The target is a bacterial DUF4160 domain-containing protein.

Target sequence: MRIINIHSPDIKQYQEFYTMPIIARFYGIIIKMFFIQSEHQPPHFHAIYGEYNAIFAIESLEMIEGDLPKRAYAFIAEWAQEHQQELLDMWNTQEFKQLPGLE

Starting minibinder sequence: DPAERLRALLRSFAAERGGMDFASFDRLVEGFFELPPEGLSPEERRAYDAFGDELVALGRSFRERREALRRRQ

Predicted starting complex, target first:
């Protein structure tokens, strides 16, 4: 019988992989990026607004999955255009930081 | 009352039209997202939609201005 040590580096690593860092917040919209579990996923981020959840492709800035109210979509697109390179850099390095909201 | 909240936002928007800075714009967008459109009459809903479209366009204008200034530096 294998006993899992809750203080082992292996358990900490799993917790870090499933952490969903918040990249930005504005107007009740939350932008998140997940640690990659598959090397075949295109660069993307998640946008959450109330009960709505959507996925945006970073390279095209188009919503590829989910749904959002029209104006939430529009402001996310404007924000993402301002920060597109930073989003791509964070995706490629898997080193996440918070970005400012719309300015 | 959603209709009164909408009218208050529109009055603030009109008052700022001559020289809106980003802080005033940000307040208006926040109010827009906090205002539920349920309970608005068809005419009020059209004003709500038009206002939302104007805020989106204004937000794009702030971004484009910043991009233009960066290109000149």
């Amino acid at each position: 019988m294998r006993i899992i040590n809750i203080h082992s580096p292996d358990i900490k690593q799993y917790q870090e992989f499933y952490t969903m860092p918040i990249i930005a917040r504005f107007y009740g919209i939350i932008i998140k990026m997940f640690f990659i579990q598959s090397e075949h996923q295109p660069p993307h981020f998640h946008a959450i607004y109330g009960e709505y959840n959507a996925i945006f492709a970073i390279e095209s800035l188009e919503m590829i999955e989910g749904d959002l109210p029209k104006r939430a979509y529009a402001f996310i697109a404007e924000w993402a255009q301002e920060h597109q390179q930073e989003l791509l850099d964070m995706w490629n390095t898997q080193e996440f930081k918070q970005l400012p909201g719309l300015e | 009352d959603p209709a009164e909240r909408l009218r208050a936002l529109l009055r603030s928007f009109a008052a700022e039209r001559g020289g809106m800075d980003f802080a005033s714009f940000d307040r208006l967008v926040e109010g827009f997202f906090e205002l539920p459109p349920e309970g608005l009459s068809p005419e009020e809903r059209r004003a709500y939609d038009a206002f939302g479209d104007e805020l989106v366009a204004l937000g794009r204008s702030f971004r484009e201005r910043r991009e233009a200034l960066r290109r000149r530096q």

Every structure here is a computed model, and every binding outcome is a prediction drawn from such models, not a measurement.

## Round 1: V56A

The starting design served as the reference. Its V56, in the third helix, rested against A74 and F75 on a target helix. Predicted affinity declined with V56A. The variant could not be placed confidently on the target, so its contacts were unknown. Alanine lacks valine's two methyl branches and probably left this hydrophobic patch underfilled.

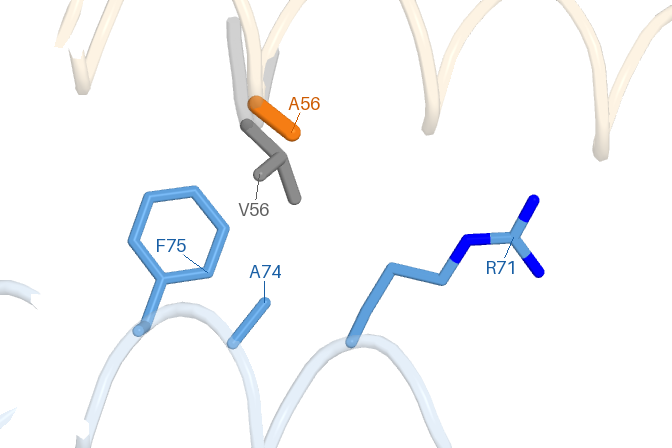
V56A is overlaid on the reference pose near target R71, A74 and F75, with the old side chain gray, the new one orange and target residues blue. Dashes in these pictures mark polar contacts in a single prediction; the discussion ignores those that don't recur across predictions.

## Round 2: D49Y

Binder D49, also in the third helix, lay against target R71, making a salt bridge and a backbone hydrogen bond. Following D49Y, the binder was expected to hold the target less tightly. No reliable complex emerged. Tyrosine may have cost the charge pairing, crowded the arginine, or both.

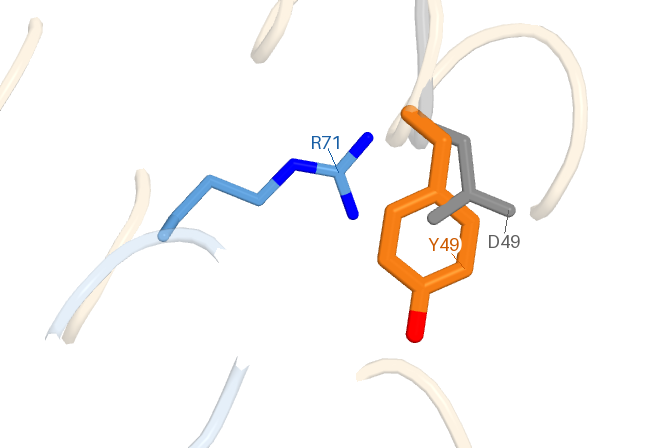
D49Y is overlaid on the reference pose beside target R71.

## Round 3: S12R/L28I/F33M

Binder S12 and L28, in the first and second helices, had no consistent target contacts. F33, in the second helix, sat among target Y27, Y49, R71, A72 and F75. The predicted effect of S12R/L28I/F33M was much stronger binding, and the variant became the reference.

M33 kept those neighbors and added a backbone hydrogen bond to target Y49, while R12 and I28 made no lasting contact. Binder Y48 gained contact with target R71. Meanwhile, binder F22 lost target L102, F25 lost F75, and R63 lost its hydrogen bond to Q81. Flexible methionine may have fitted this largely aromatic pocket better than a rigid ring, but the three substitutions were never separated, so none could take the credit.

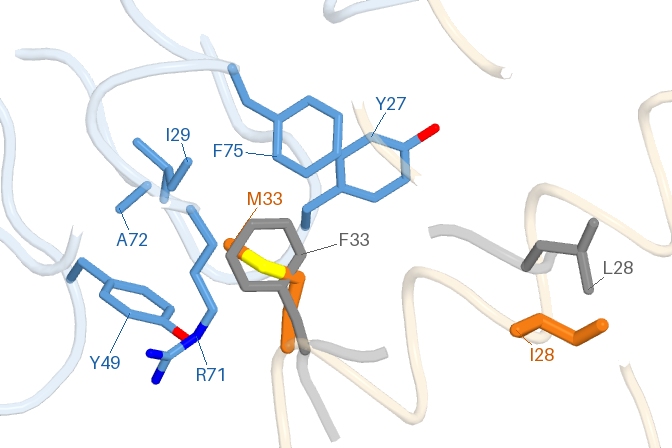
F33M and L28I are shown with target Y27, I29, Y49, R71, A72 and F75.

## Round 4: F22H/V29Y/D53W

In the binder's second helix, F22 touched target E103, and V29 met target Y27 and F75. In the third, D53 formed a salt bridge with target K70. F22H/V29Y/D53W was predicted to be strongly affinity-reducing. The model gave no dependable arrangement. Two large rings replacing small side chains could have crowded the interface, and tryptophan could not replace the charge pairing with lysine.

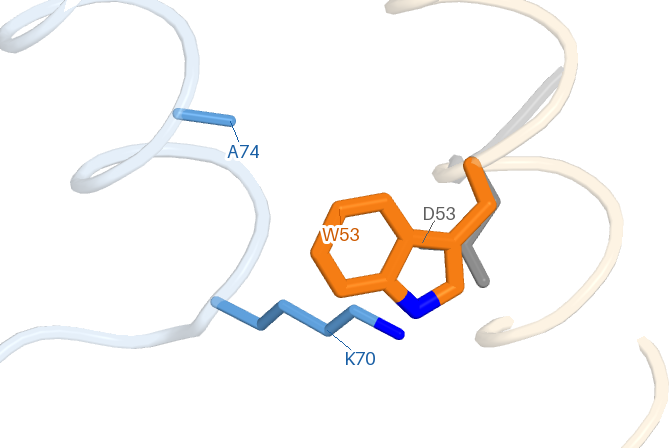
D53W is overlaid on the reference pose near target K70 and A74.

## Round 5: M33G/E38D/R63K

Binder M33 filled the pocket beside target Y27, Y49 and F75, loop residue E38 had no regular partner, and third-helix R63 bridged to target E78. Computed affinity fell far below the reference with M33G/E38D/R63K. The binding geometry was unresolved. Glycine would empty the pocket and could loosen the helix, though lysine's shorter reach may also have mattered.

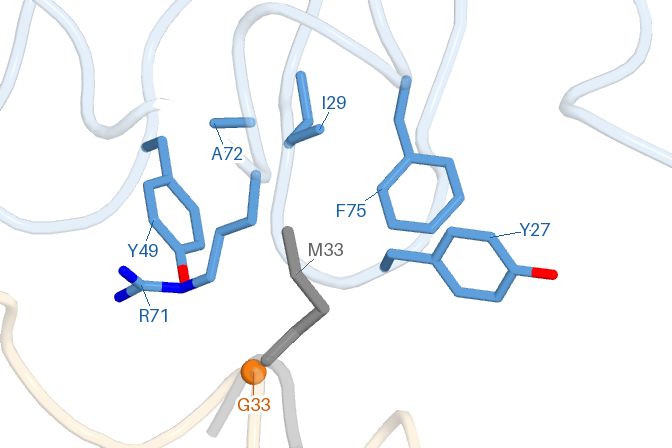
M33G is overlaid on the reference pose among target Y27, Y49, R71, A72 and F75.

## Round 6: F22N/E30Q/L35K

Binder F22 contacted target E103, second-helix E30 leaned on target Y27, and loop residue L35 only grazed target R71. After F22N/E30Q/L35K, the binder was predicted to bind far less tightly. Its position on the target was uncertain. Losing two hydrophobic side chains and putting a positive charge near that arginine were both plausible causes.

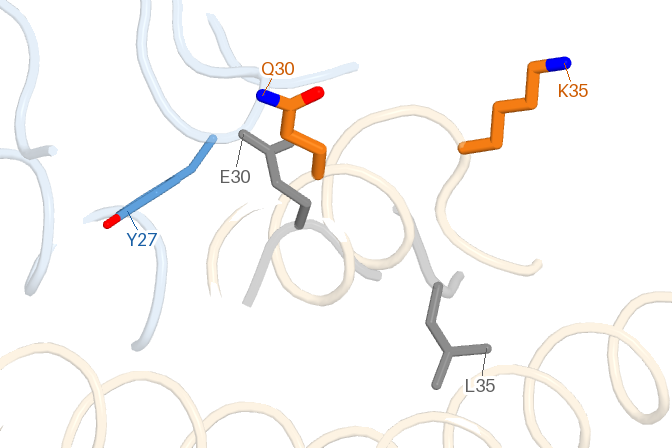
E30Q and L35K are shown with target Y27.

## Round 7: F25M/V56M/R66P

Binder F25, in the second helix, brushed target Y27. In the third, V56 covered target A74 and F75, and R66 lay against target E103. The modeled result of F25M/V56M/R66P was much weaker binding. No trustworthy pose was found. Proline cannot donate a helical backbone hydrogen bond and may have distorted the third helix, although either methionine could have contributed.

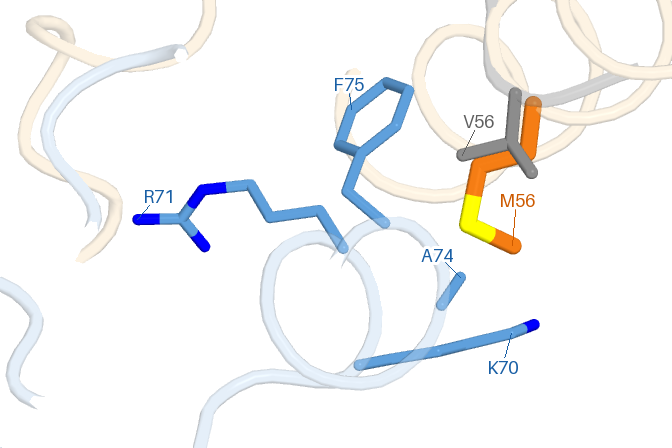
V56M is overlaid on the reference pose near target K70, R71, A74 and F75.

## Round 8: D53G/R63Y/R66H

Along the binder's third helix, D53 paired with target K70, R63 paired with E78, and R66 touched E103. The prediction classed D53G/R63Y/R66H as strongly affinity-reducing. The variant lacked a credible docking position. Together the substitutions removed charges that complemented the target, which probably weakened attraction along the helix.

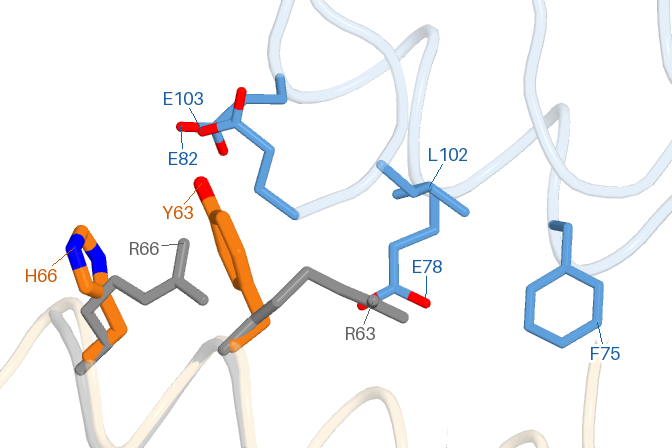
R63Y and R66H are overlaid on the reference pose near target E78, E82, L102 and E103.

## Round 9: E30D/E38Q/R63E

Binder E30 touched target Y27, E38 had no steady partner, and R63 made its salt bridge to target E78. Predicted affinity dropped steeply with E30D/E38Q/R63E. The complex could not be modeled with confidence. Reversing the charge at binder position 63 would turn attraction to the acidic target surface into repulsion, a plausible but unisolated cause.

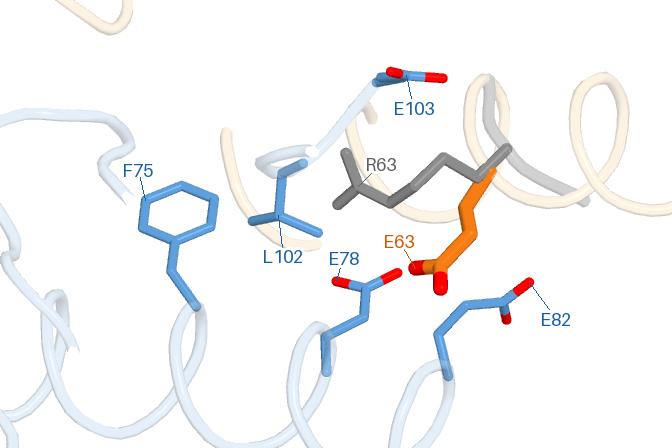
R63E is overlaid on the reference pose near target E78, E82, L102 and E103.

## Round 10: R63V

This round changed only binder R63, the salt-bridge partner of target E78. Following R63V, the binder was expected to bind much less tightly. No convincing pose remained, and this time a single substitution was responsible. Short, neutral valine presumably could neither reach the glutamate nor balance its charge.

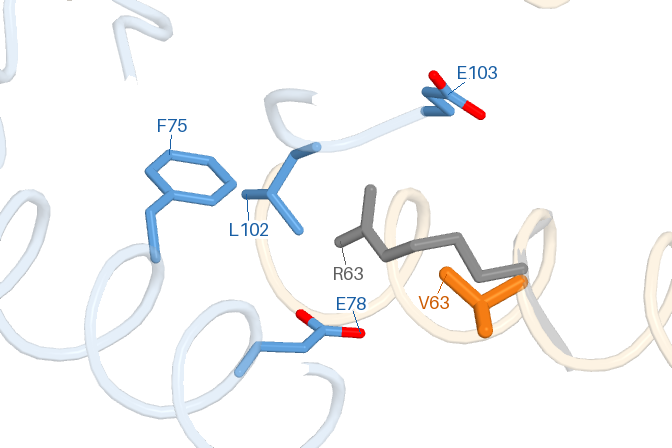
R63V is overlaid on the reference pose near target F75, E78, L102 and E103.

## Round 11: R63Y

Binder R63, paired with target E78, was next replaced by tyrosine alone. The predicted effect of R63Y was far weaker binding. Placement was again unreliable. Bulk and a hydroxyl apparently could not stand in for a long, positively charged side chain. This substitution alone could have accounted for the loss in round 8.

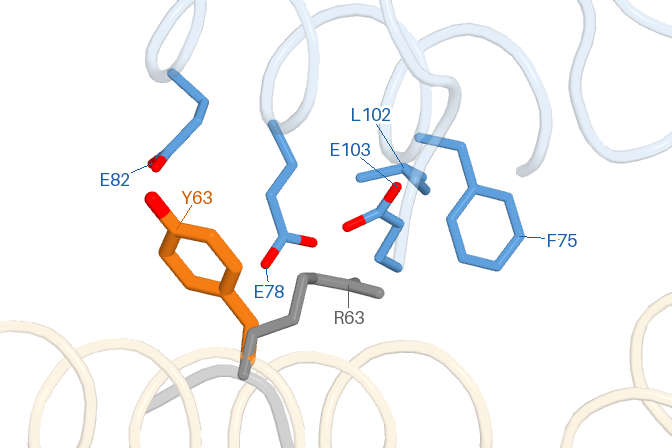
R63Y is overlaid on the reference pose near target E78, E82, L102 and E103.

## Round 12: V56F

Binder V56 sat against target A74 and F75. V56F was predicted to be affinity-reducing. The phenylalanine kept both contacts and also reached target E78, so touching more of the target did not help. The ring may have crowded the patch or intruded on the glutamate. Since alanine also fared worse, the site seemed to favor an intermediate size.

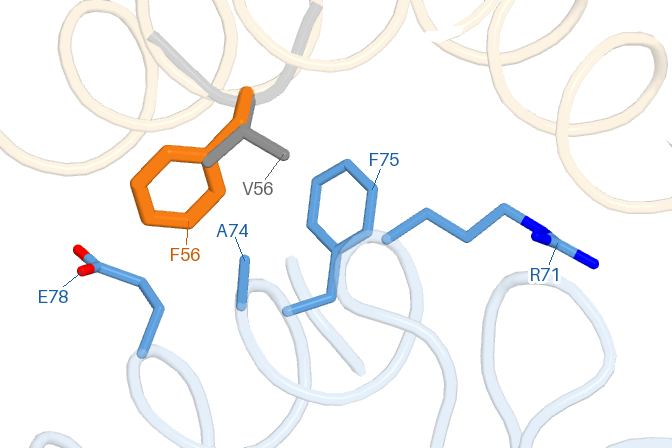
V56F is shown with target R71, A74, F75 and E78.

## Round 13: V56L/R60Q/R63Q

Binder V56 met target A74 and F75, while third-helix R60 and R63 both engaged target E78, the latter through a salt bridge. Computed affinity declined sharply from the reference with V56L/R60Q/R63Q. The model settled on no reliable pose. Glutamines can hydrogen-bond but would leave that glutamate without its positive partners, a likely penalty that obscured any effect of leucine.

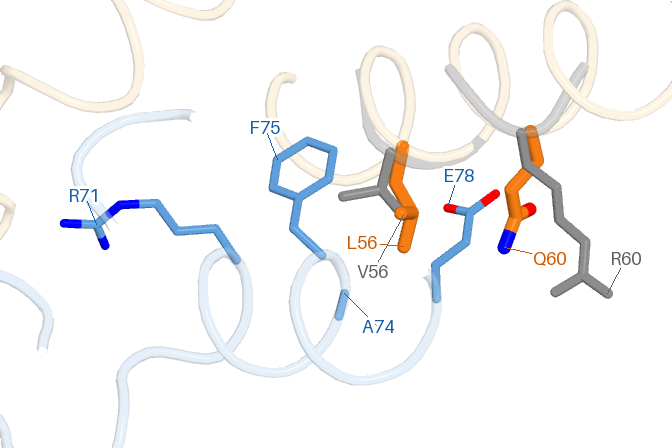
V56L and R60Q are overlaid on the reference pose near target R71, A74, F75 and E78.

## Round 14: L35I

Binder L35, in the loop after the second helix, made only marginal contact with target R71. With L35I, the binder was predicted to bind more tightly, and this variant became the reference. Isoleucine touched the arginine just as lightly, so the contacts did not explain the gain. Its branching nearer the backbone may have steadied the loop.

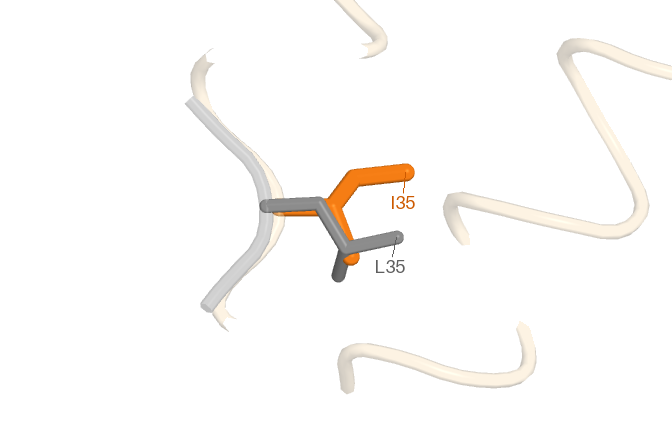
L35I is shown with no target residue close enough to be drawn.

## Round 15: F25W/E30D/G59V

Binder F25 skimmed target Y27, E30 rested on that same tyrosine, and third-helix G59 lightly touched target E78. The predicted effect of F25W/E30D/G59V was much weaker binding.

W25 had no consistent target contact, D30 retained Y27, and V59 reached target F75 and L102. Binder R63 lost a contact with target L102 and gained one with E82, while binder E67 no longer sat close to the like-charged E82. Valine may have wedged into space that glycine left open and shifted the arginine, but its effect was not isolated.

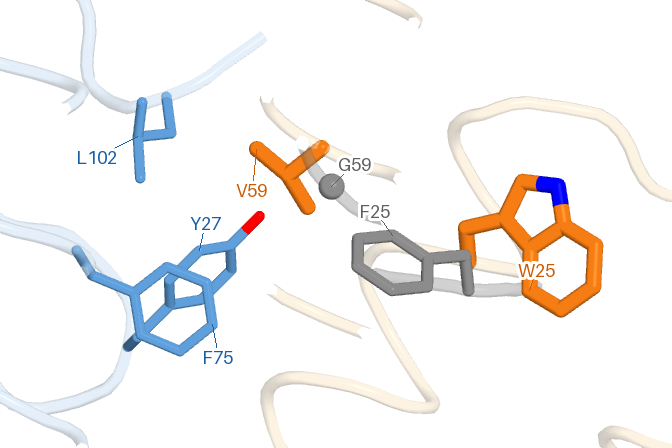
G59V and F25W are shown with target Y27, F75 and L102.

## Round 16: F22H/M33W/I35D

Binder F22 touched target E103, M33 occupied the pocket by target Y27, Y49 and F75, and I35 grazed target R71. F22H/M33W/I35D was computed to be strongly affinity-reducing. Its contacts could not be assigned reliably. Tryptophan may have overfilled the pocket, although replacing the other two hydrophobic residues with polar ones could also have hurt.

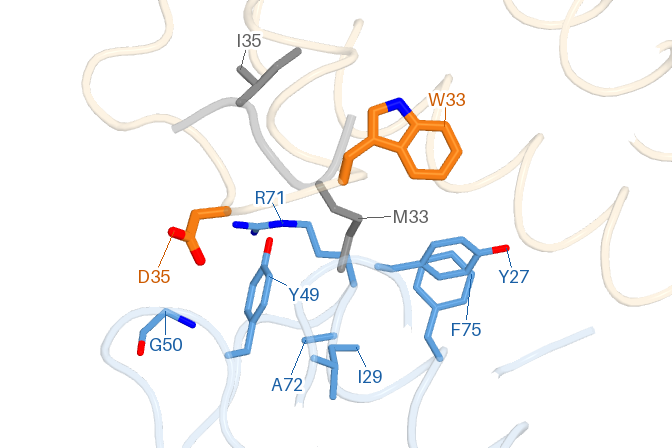
M33W and I35D are overlaid on the reference pose near target Y27, Y49, R71, A72 and F75.

## Round 17: R60Y

Binder R60 lay along target E78 and formed a salt bridge with it. Predicted affinity fell far below the reference with R60Y. No well-defined complex emerged. As at binder position 63, tyrosine probably failed to replace the charge and flexible reach of arginine.

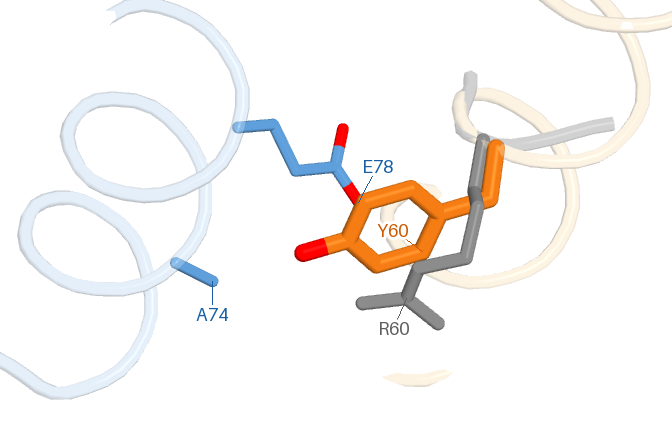
R60Y is overlaid on the reference pose near target A74 and E78.

## The final design

The best design came from round 14 and carried S12R/L28I/F33M/L35I. It had a confidently modeled interface and was predicted to bind far more tightly than the start.

Final sequence: DPAERLRALLRRFAAERGGMDFASFDRIVEGFMEIPPEGLSPEERRAYDAFGDELVALGRSFRERREALRRRQ

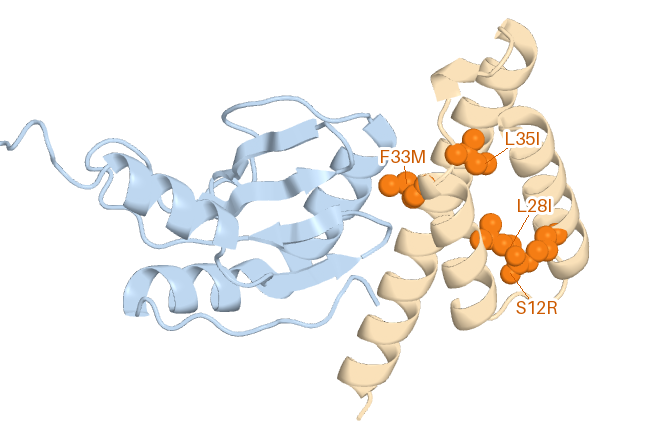
The final complex shows the target in pale blue, the binder in pale orange and the side chains changed from the start as orange spheres.

The predictions favor a binder that presents a well-fitted hydrophobic surface flanked by complementary charges. On the second helix, M33 fills the pocket formed by target Y27, Y49, R71, A72 and F75, with V29 alongside. Methionine's advantage there remains an inference from combined substitutions. Binder D26 hydrogen-bonds to target Y27, and binder F32 and Y48 lie against target R71.

On the third helix, the clearest preferences are a compact valine at position 56, facing target A74 and F75, and arginines at 60 and 63, facing target E78. Binder D53 and R70 add salt bridges to target K70 and E82, while R66 contacts E103. In the preceding loop, isoleucine is favored over leucine at position 35.

The predictions argue against alanine or phenylalanine at binder position 56, removing the positive charge at 60 or 63, and, in the starting design, tyrosine at 49. With less certainty, since these changes came only in combinations, they also discourage emptying or overfilling the pocket at 33, adding bulk at 59 and putting proline in the third helix.